The starting design was a nanobody of 113 residues, set against the DNA-binding-domain-containing protein of a bacterial methylated-DNA-[protein]-cysteine S-methyltransferase, which it met through its CDR1 and CDR3 loops. All structures and all changes in binding were computed, and none was measured. Residues are numbered sequentially along each chain, without an antibody numbering scheme.

Target: MKDLIEEIPKTMEKFMGCAGKMVKPSPNTVADLIANIHSGELATITQLRAQLANDFEVQTACPAAIMKSLVILSKSNPDAPYWRVIKNKGELIAKFPGGLLQHAQLLENEGLKIDPNKKTPVVIDFKSKLSTAFS

Starting nanobody: QVQLVESGGGLVQPGRSLRLSCAASGYTSSLIVRAWYRQAPGKQRELVASIGSEDKTNYADSVKGRFTISRDNGKNTVYLQMNSLKPEDTAVYYCNVGRRNYWGQGTQVTVSS

In CDR1, Ser29, Leu31 and Ile32 gathered around the target's Phe56, Ser29 hydrogen-bonded to target Asp3, and Val33 paired backbone to backbone with target Asp55. In CDR3, Arg99 formed a salt bridge with target Glu57, and Arg100 did so with the helical target residues Asp32 and Asp55. Each design was built from, and compared with, the best so far, called the reference.

The first design combined p.Ser29Thr and p.Leu31Ile in CDR1 and ranked lower. It could not be placed reliably on the target. Both new side chains branch close to the backbone, which may fit poorly beside target Phe56, but their effects could not be separated.

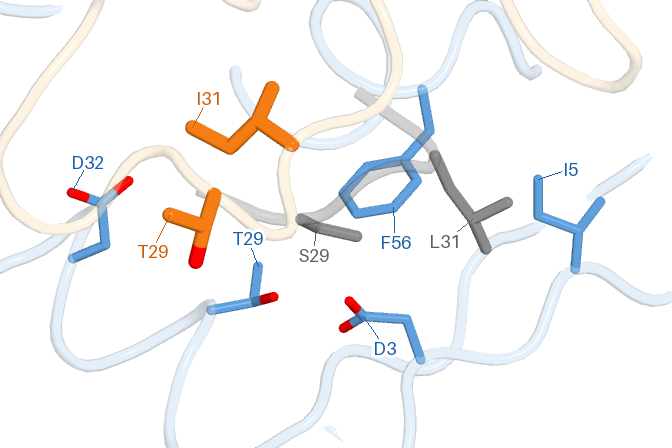
The p.Ser29Thr and p.Leu31Ile variant is laid onto the earlier pose near target Asp3, Ile5 and Phe56, with old side chains gray, new ones orange and target residues blue. Dashes in these pictures mark polar contacts in a single prediction; the text counts only contacts that most of the models share.

Pairing p.Thr28Ile in CDR1 with p.Tyr102Ile in CDR3 was predicted to boost binding. Binder position 28 made no lasting contact in either form, whereas Ile102 rested against target Asn36, which the tyrosine had not consistently reached. That contact is a plausible source of the gain, though neither mutation was tested alone. Both entered the reference.

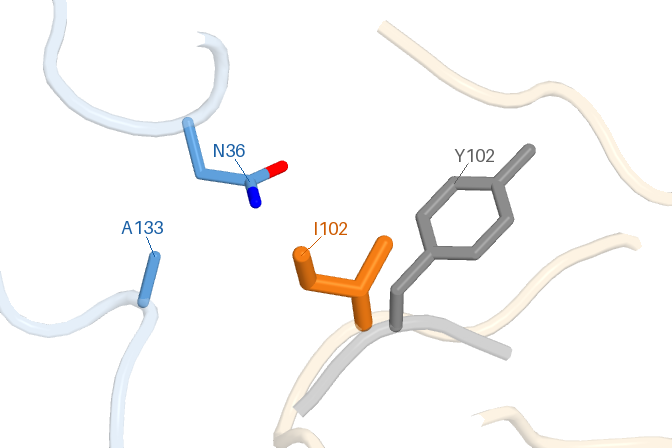
The p.Tyr102Ile mutation is shown with target Asn36 and Ala133.

With p.Tyr27Phe in CDR1, the design scored above the reference and replaced it. Removing the hydroxyl cost a hydrogen bond that Tyr27 had by then formed with target Asp3, but the ring stayed against target Asn28 and Thr29. Binder Asn101 also gained contact with target Ala133. The ring apparently mattered more than its polar tip.

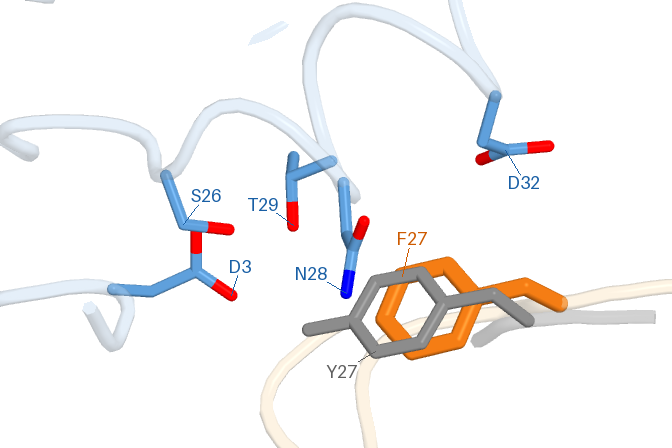
The p.Tyr27Phe mutation is shown with target Asp3, Asn28 and Thr29.

The CDR1 mutations p.Leu31Pro and p.Val33Leu were together computed to be strongly unfavorable. Pro31 still met target Phe56, and Leu33 kept the backbone bond to target Asp55, although it no longer nestled against that residue. Binder Arg99 lost a hydrogen bond to target Asn54. These shifts hardly explain so large a drop; proline may have strained the loop.

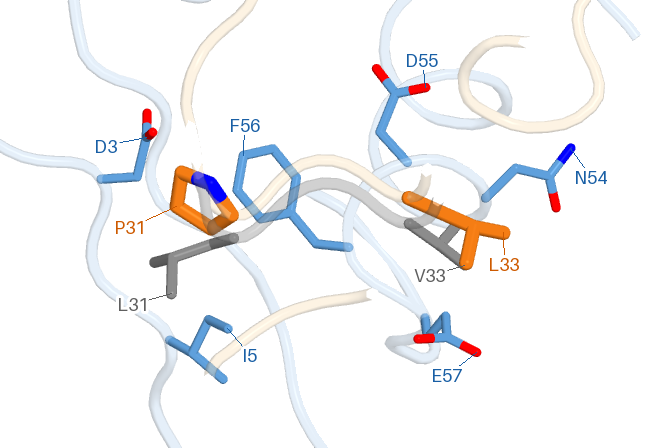
The p.Leu31Pro and p.Val33Leu mutations are shown with target Asp55, Phe56 and Glu57.

In CDR2, p.Ser53Arg ranked higher and was carried forward. The serine had made no regular contact. Arginine lay along target Ile5 and hydrogen-bonded to the backbone of target Phe56 and Glu57. Its long side chain ends in a group well suited to backbone carbonyls, and those bonds presumably outweighed the nearby positive charge of target Lys21.

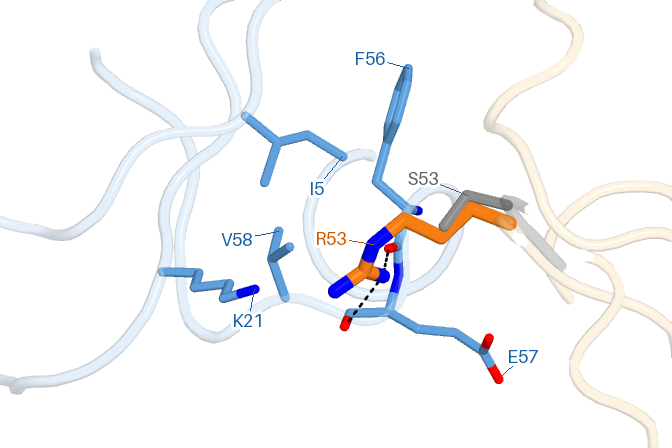
The p.Ser53Arg mutation is shown with target Ile5, Lys21, Phe56 and Glu57.

Back in CDR1, p.Ser29Tyr scored far below the reference. The serine had bonded to target Asp3 while touching target Phe56, and with tyrosine no dependable binding arrangement emerged. Since this mutation stood alone, it suggested that the site has little room for a ring.

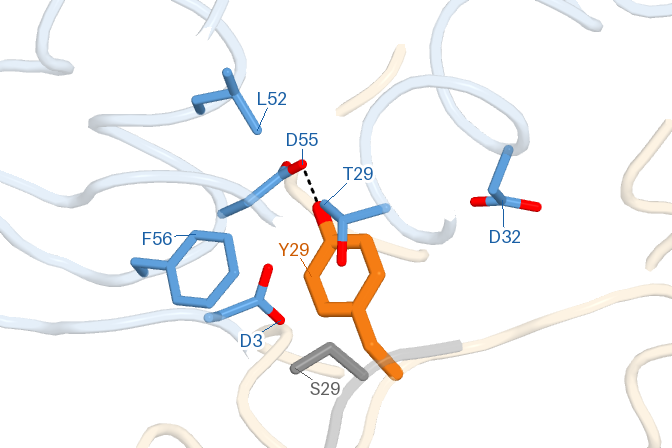
The p.Ser29Tyr mutation is shown with target Asp3, Thr29 and Phe56.

The neighboring CDR1 mutation p.Leu31Tyr was predicted to diminish binding greatly. Leucine had offered a compact nonpolar surface to target Phe56, and the tyrosine design had no trustworthy pose. A larger, more rigid side chain may not fit there, even beside an aromatic partner.

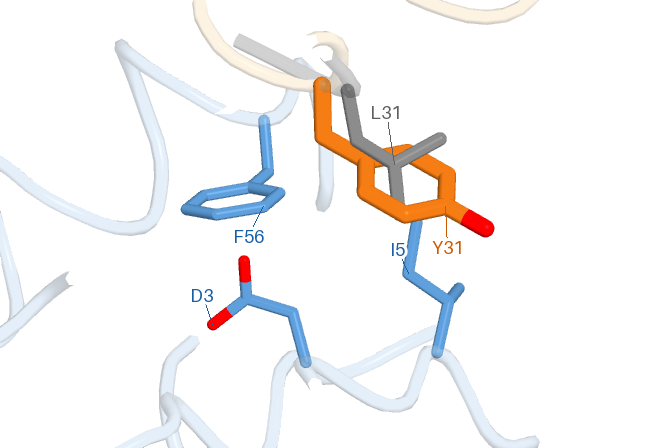
The p.Leu31Tyr mutation is shown with target Asp3, Ile5 and Phe56.

A design carrying p.Arg53Tyr and p.Ile102Phe ranked much lower. Tyr53 still touched target Ile5 but lacked the arginine's bonds to the target backbone. Phe102 gave up the contacts that isoleucine had made with target Asn36 and Ala133. Either loss could have contributed.

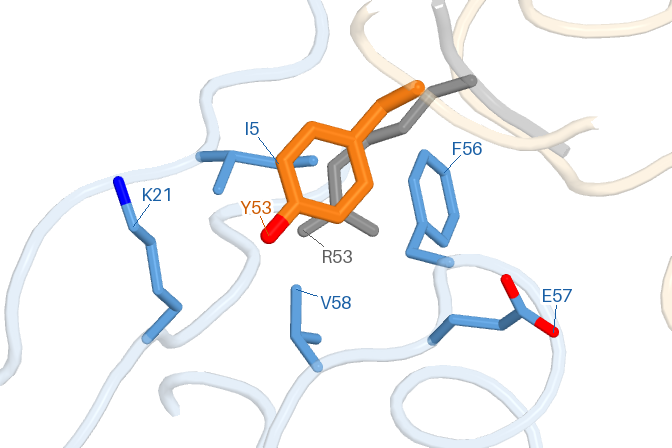
The p.Arg53Tyr mutation is shown with target Ile5, Phe56 and Glu57.

The result for p.Ser29Trp was computed to be highly unfavorable, and the nanobody's placement became uncertain. Threonine, tyrosine and tryptophan are all bulkier than serine, so the results at this position were consistent with a tight space by target Asp3 and Phe56.

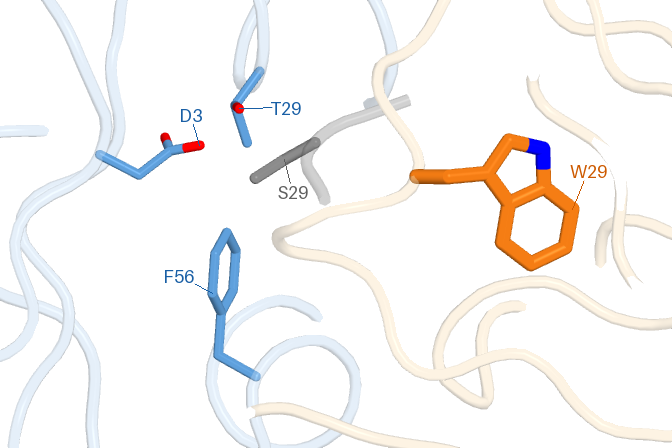
The p.Ser29Trp variant is laid onto the earlier pose near target Asp3, Thr29 and Phe56.

Together, p.Leu31Asn and p.Ile102Leu scored below the reference. Asn31 touched target Ile5 and Phe56, but a polar amide is probably a poorer partner than leucine for these nonpolar residues. Leu102 kept target Asn36 and lost Ala133. Binder Phe27, Arg53 and Asn101 lost contacts too, so the cost could not be assigned to one site.

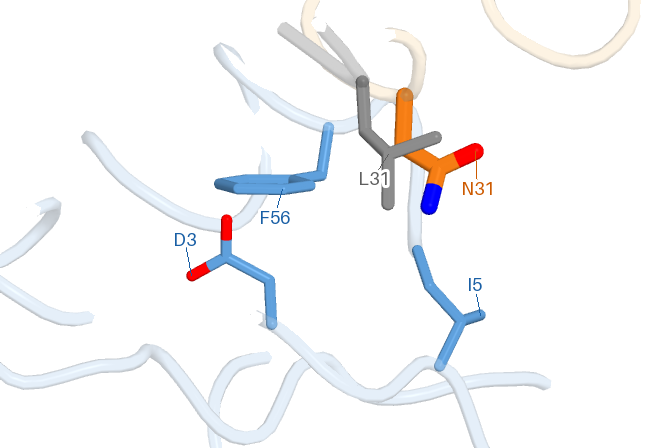
The p.Leu31Asn mutation is shown with target Asp3, Ile5 and Phe56.

Combining p.Phe27Arg with p.Arg53Trp was predicted to diminish binding sharply. Arg27 left target Asn28 and Thr29 and only grazed target Asp32, while binder Arg100 lost its salt bridge to that aspartate. Trp53 leaned on target Ile5 and Lys21 but, like tyrosine, made no bonds to the target backbone.

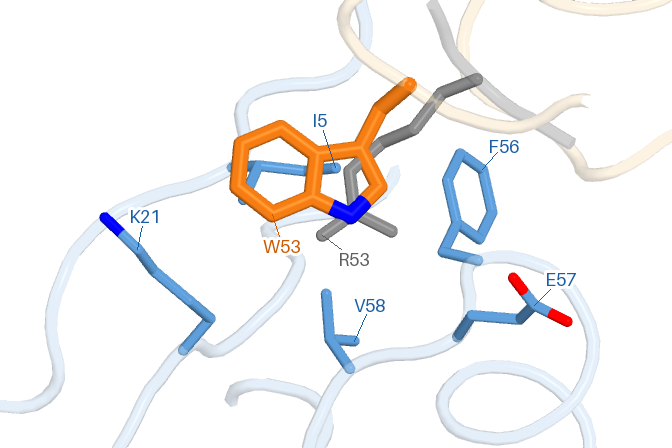
The p.Arg53Trp mutation is shown with target Ile5, Lys21, Phe56 and Glu57.

The design with p.Arg53Lys and p.Arg100Tyr ranked far lower, and its position on the target was unresolved. Lysine preserved the charge at binder position 53 but has less hydrogen-bonding capacity than arginine. Tyrosine removed the charge facing target Asp32 and Asp55. The pairing left open whether lysine alone would be tolerated.

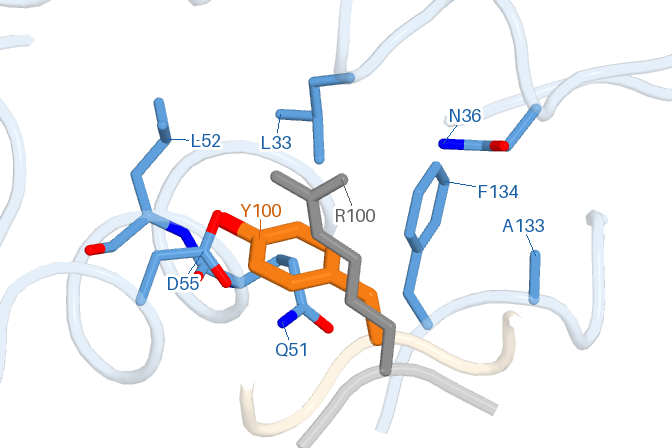
At p.Arg100Tyr, the variant is laid onto the earlier pose near target Asn36, Gln51 and Asp55.

On its own, p.Arg100Asn in CDR3 scored far below the reference and yielded no credible pose. Arginine had bridged target Asp32 and Asp55 while lying against Gln51. Asparagine is short and neutral, so polarity alone seemed insufficient.

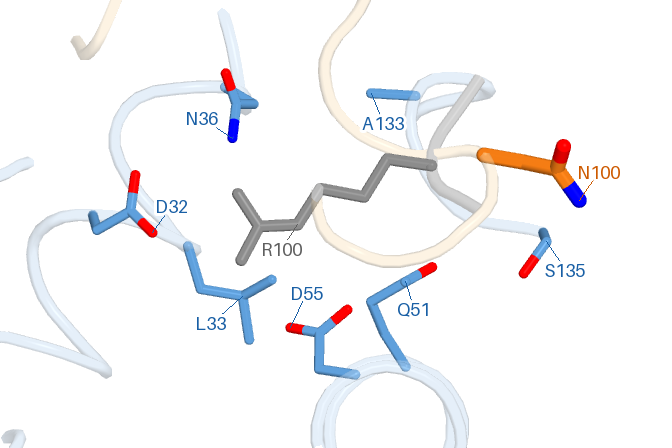
The p.Arg100Asn variant is laid onto the earlier pose near target Asp32, Gln51 and Asp55.

Likewise, p.Arg100Ala was computed to be very unfavorable, again without a reliable placement. Because alanine is small, crowding was an unlikely cause. What every replacement here shared was the loss of a long, positively charged side chain, which pointed to the salt bridges as an anchor.

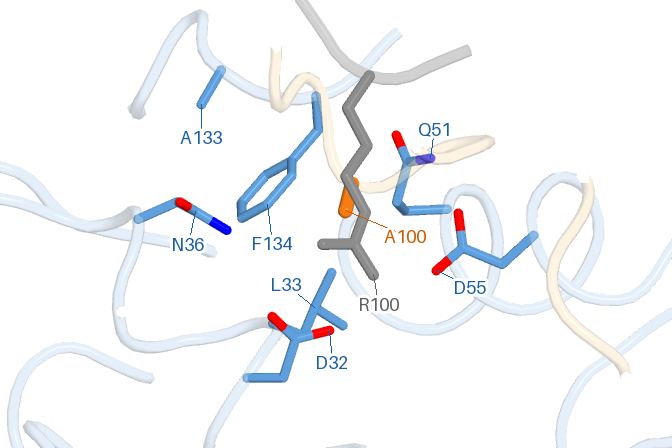
The p.Arg100Ala variant is laid onto the earlier pose near target Asp32, Gln51 and Asp55.

The combination of p.Ser30Asp in CDR1 and p.Arg99Lys in CDR3 ranked higher, and both were kept. Binder position 30 had no persistent contact before or after. Arg99, which by then had only a backbone hydrogen bond with target Ser135, gave way to a lysine that merely brushed target Gln51 and Ser135. Framework Gln1 gained a hydrogen bond to target His38, but the contacts offered no clear explanation for the gain.

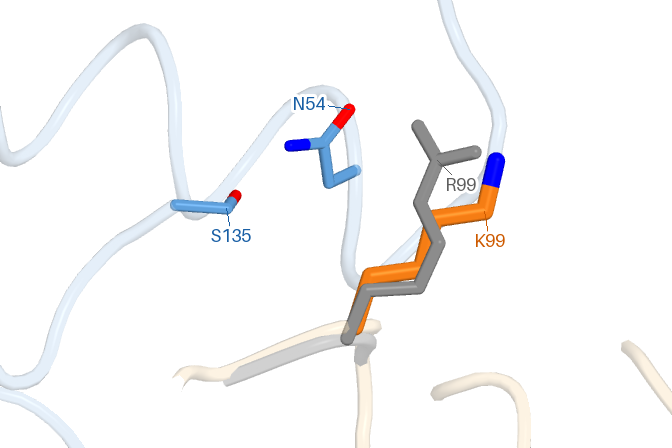
The p.Arg99Lys mutation is shown with target Asn54 and Ser135.

This design was the best overall. It carried p.Tyr27Phe, p.Thr28Ile, p.Ser30Asp, p.Ser53Arg, p.Arg99Lys and p.Tyr102Ile, ranked far higher than the start, and had a confidently predicted interface.

Final nanobody: QVQLVESGGGLVQPGRSLRLSCAASGFISDLIVRAWYRQAPGKQRELVASIGREDKTNYADSVKGRFTISRDNGKNTVYLQMNSLKPEDTAVYYCNVGKRNIWGQGTQVTVSS

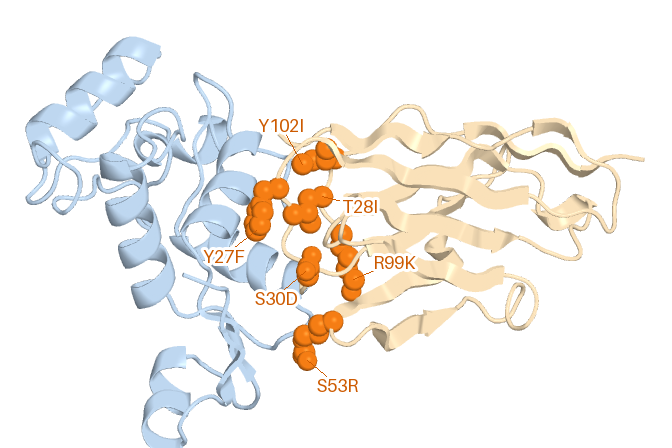
The whole final complex is shown with the target pale blue, the binder pale orange and the side chains that differ from the start as orange spheres.

For this target, the predictions favor a binder with arginine at position 100, facing target Asp32 and Asp55, and arginine at 53, reaching the backbone of target Phe56 and Glu57. Around target Phe56 they favor a small serine at binder position 29 and a nonpolar leucine at 31, with Ile32 and the backbone pairing of Val33 retained. Phenylalanine suits binder position 27 against target Asn28 and Thr29, and isoleucine appears to suit 102 against target Asn36 and Ala133. They argue against rings at binder positions 29 and 31, against neutral residues at 100 and, less firmly because those mutations came in pairs, against aromatics at 53.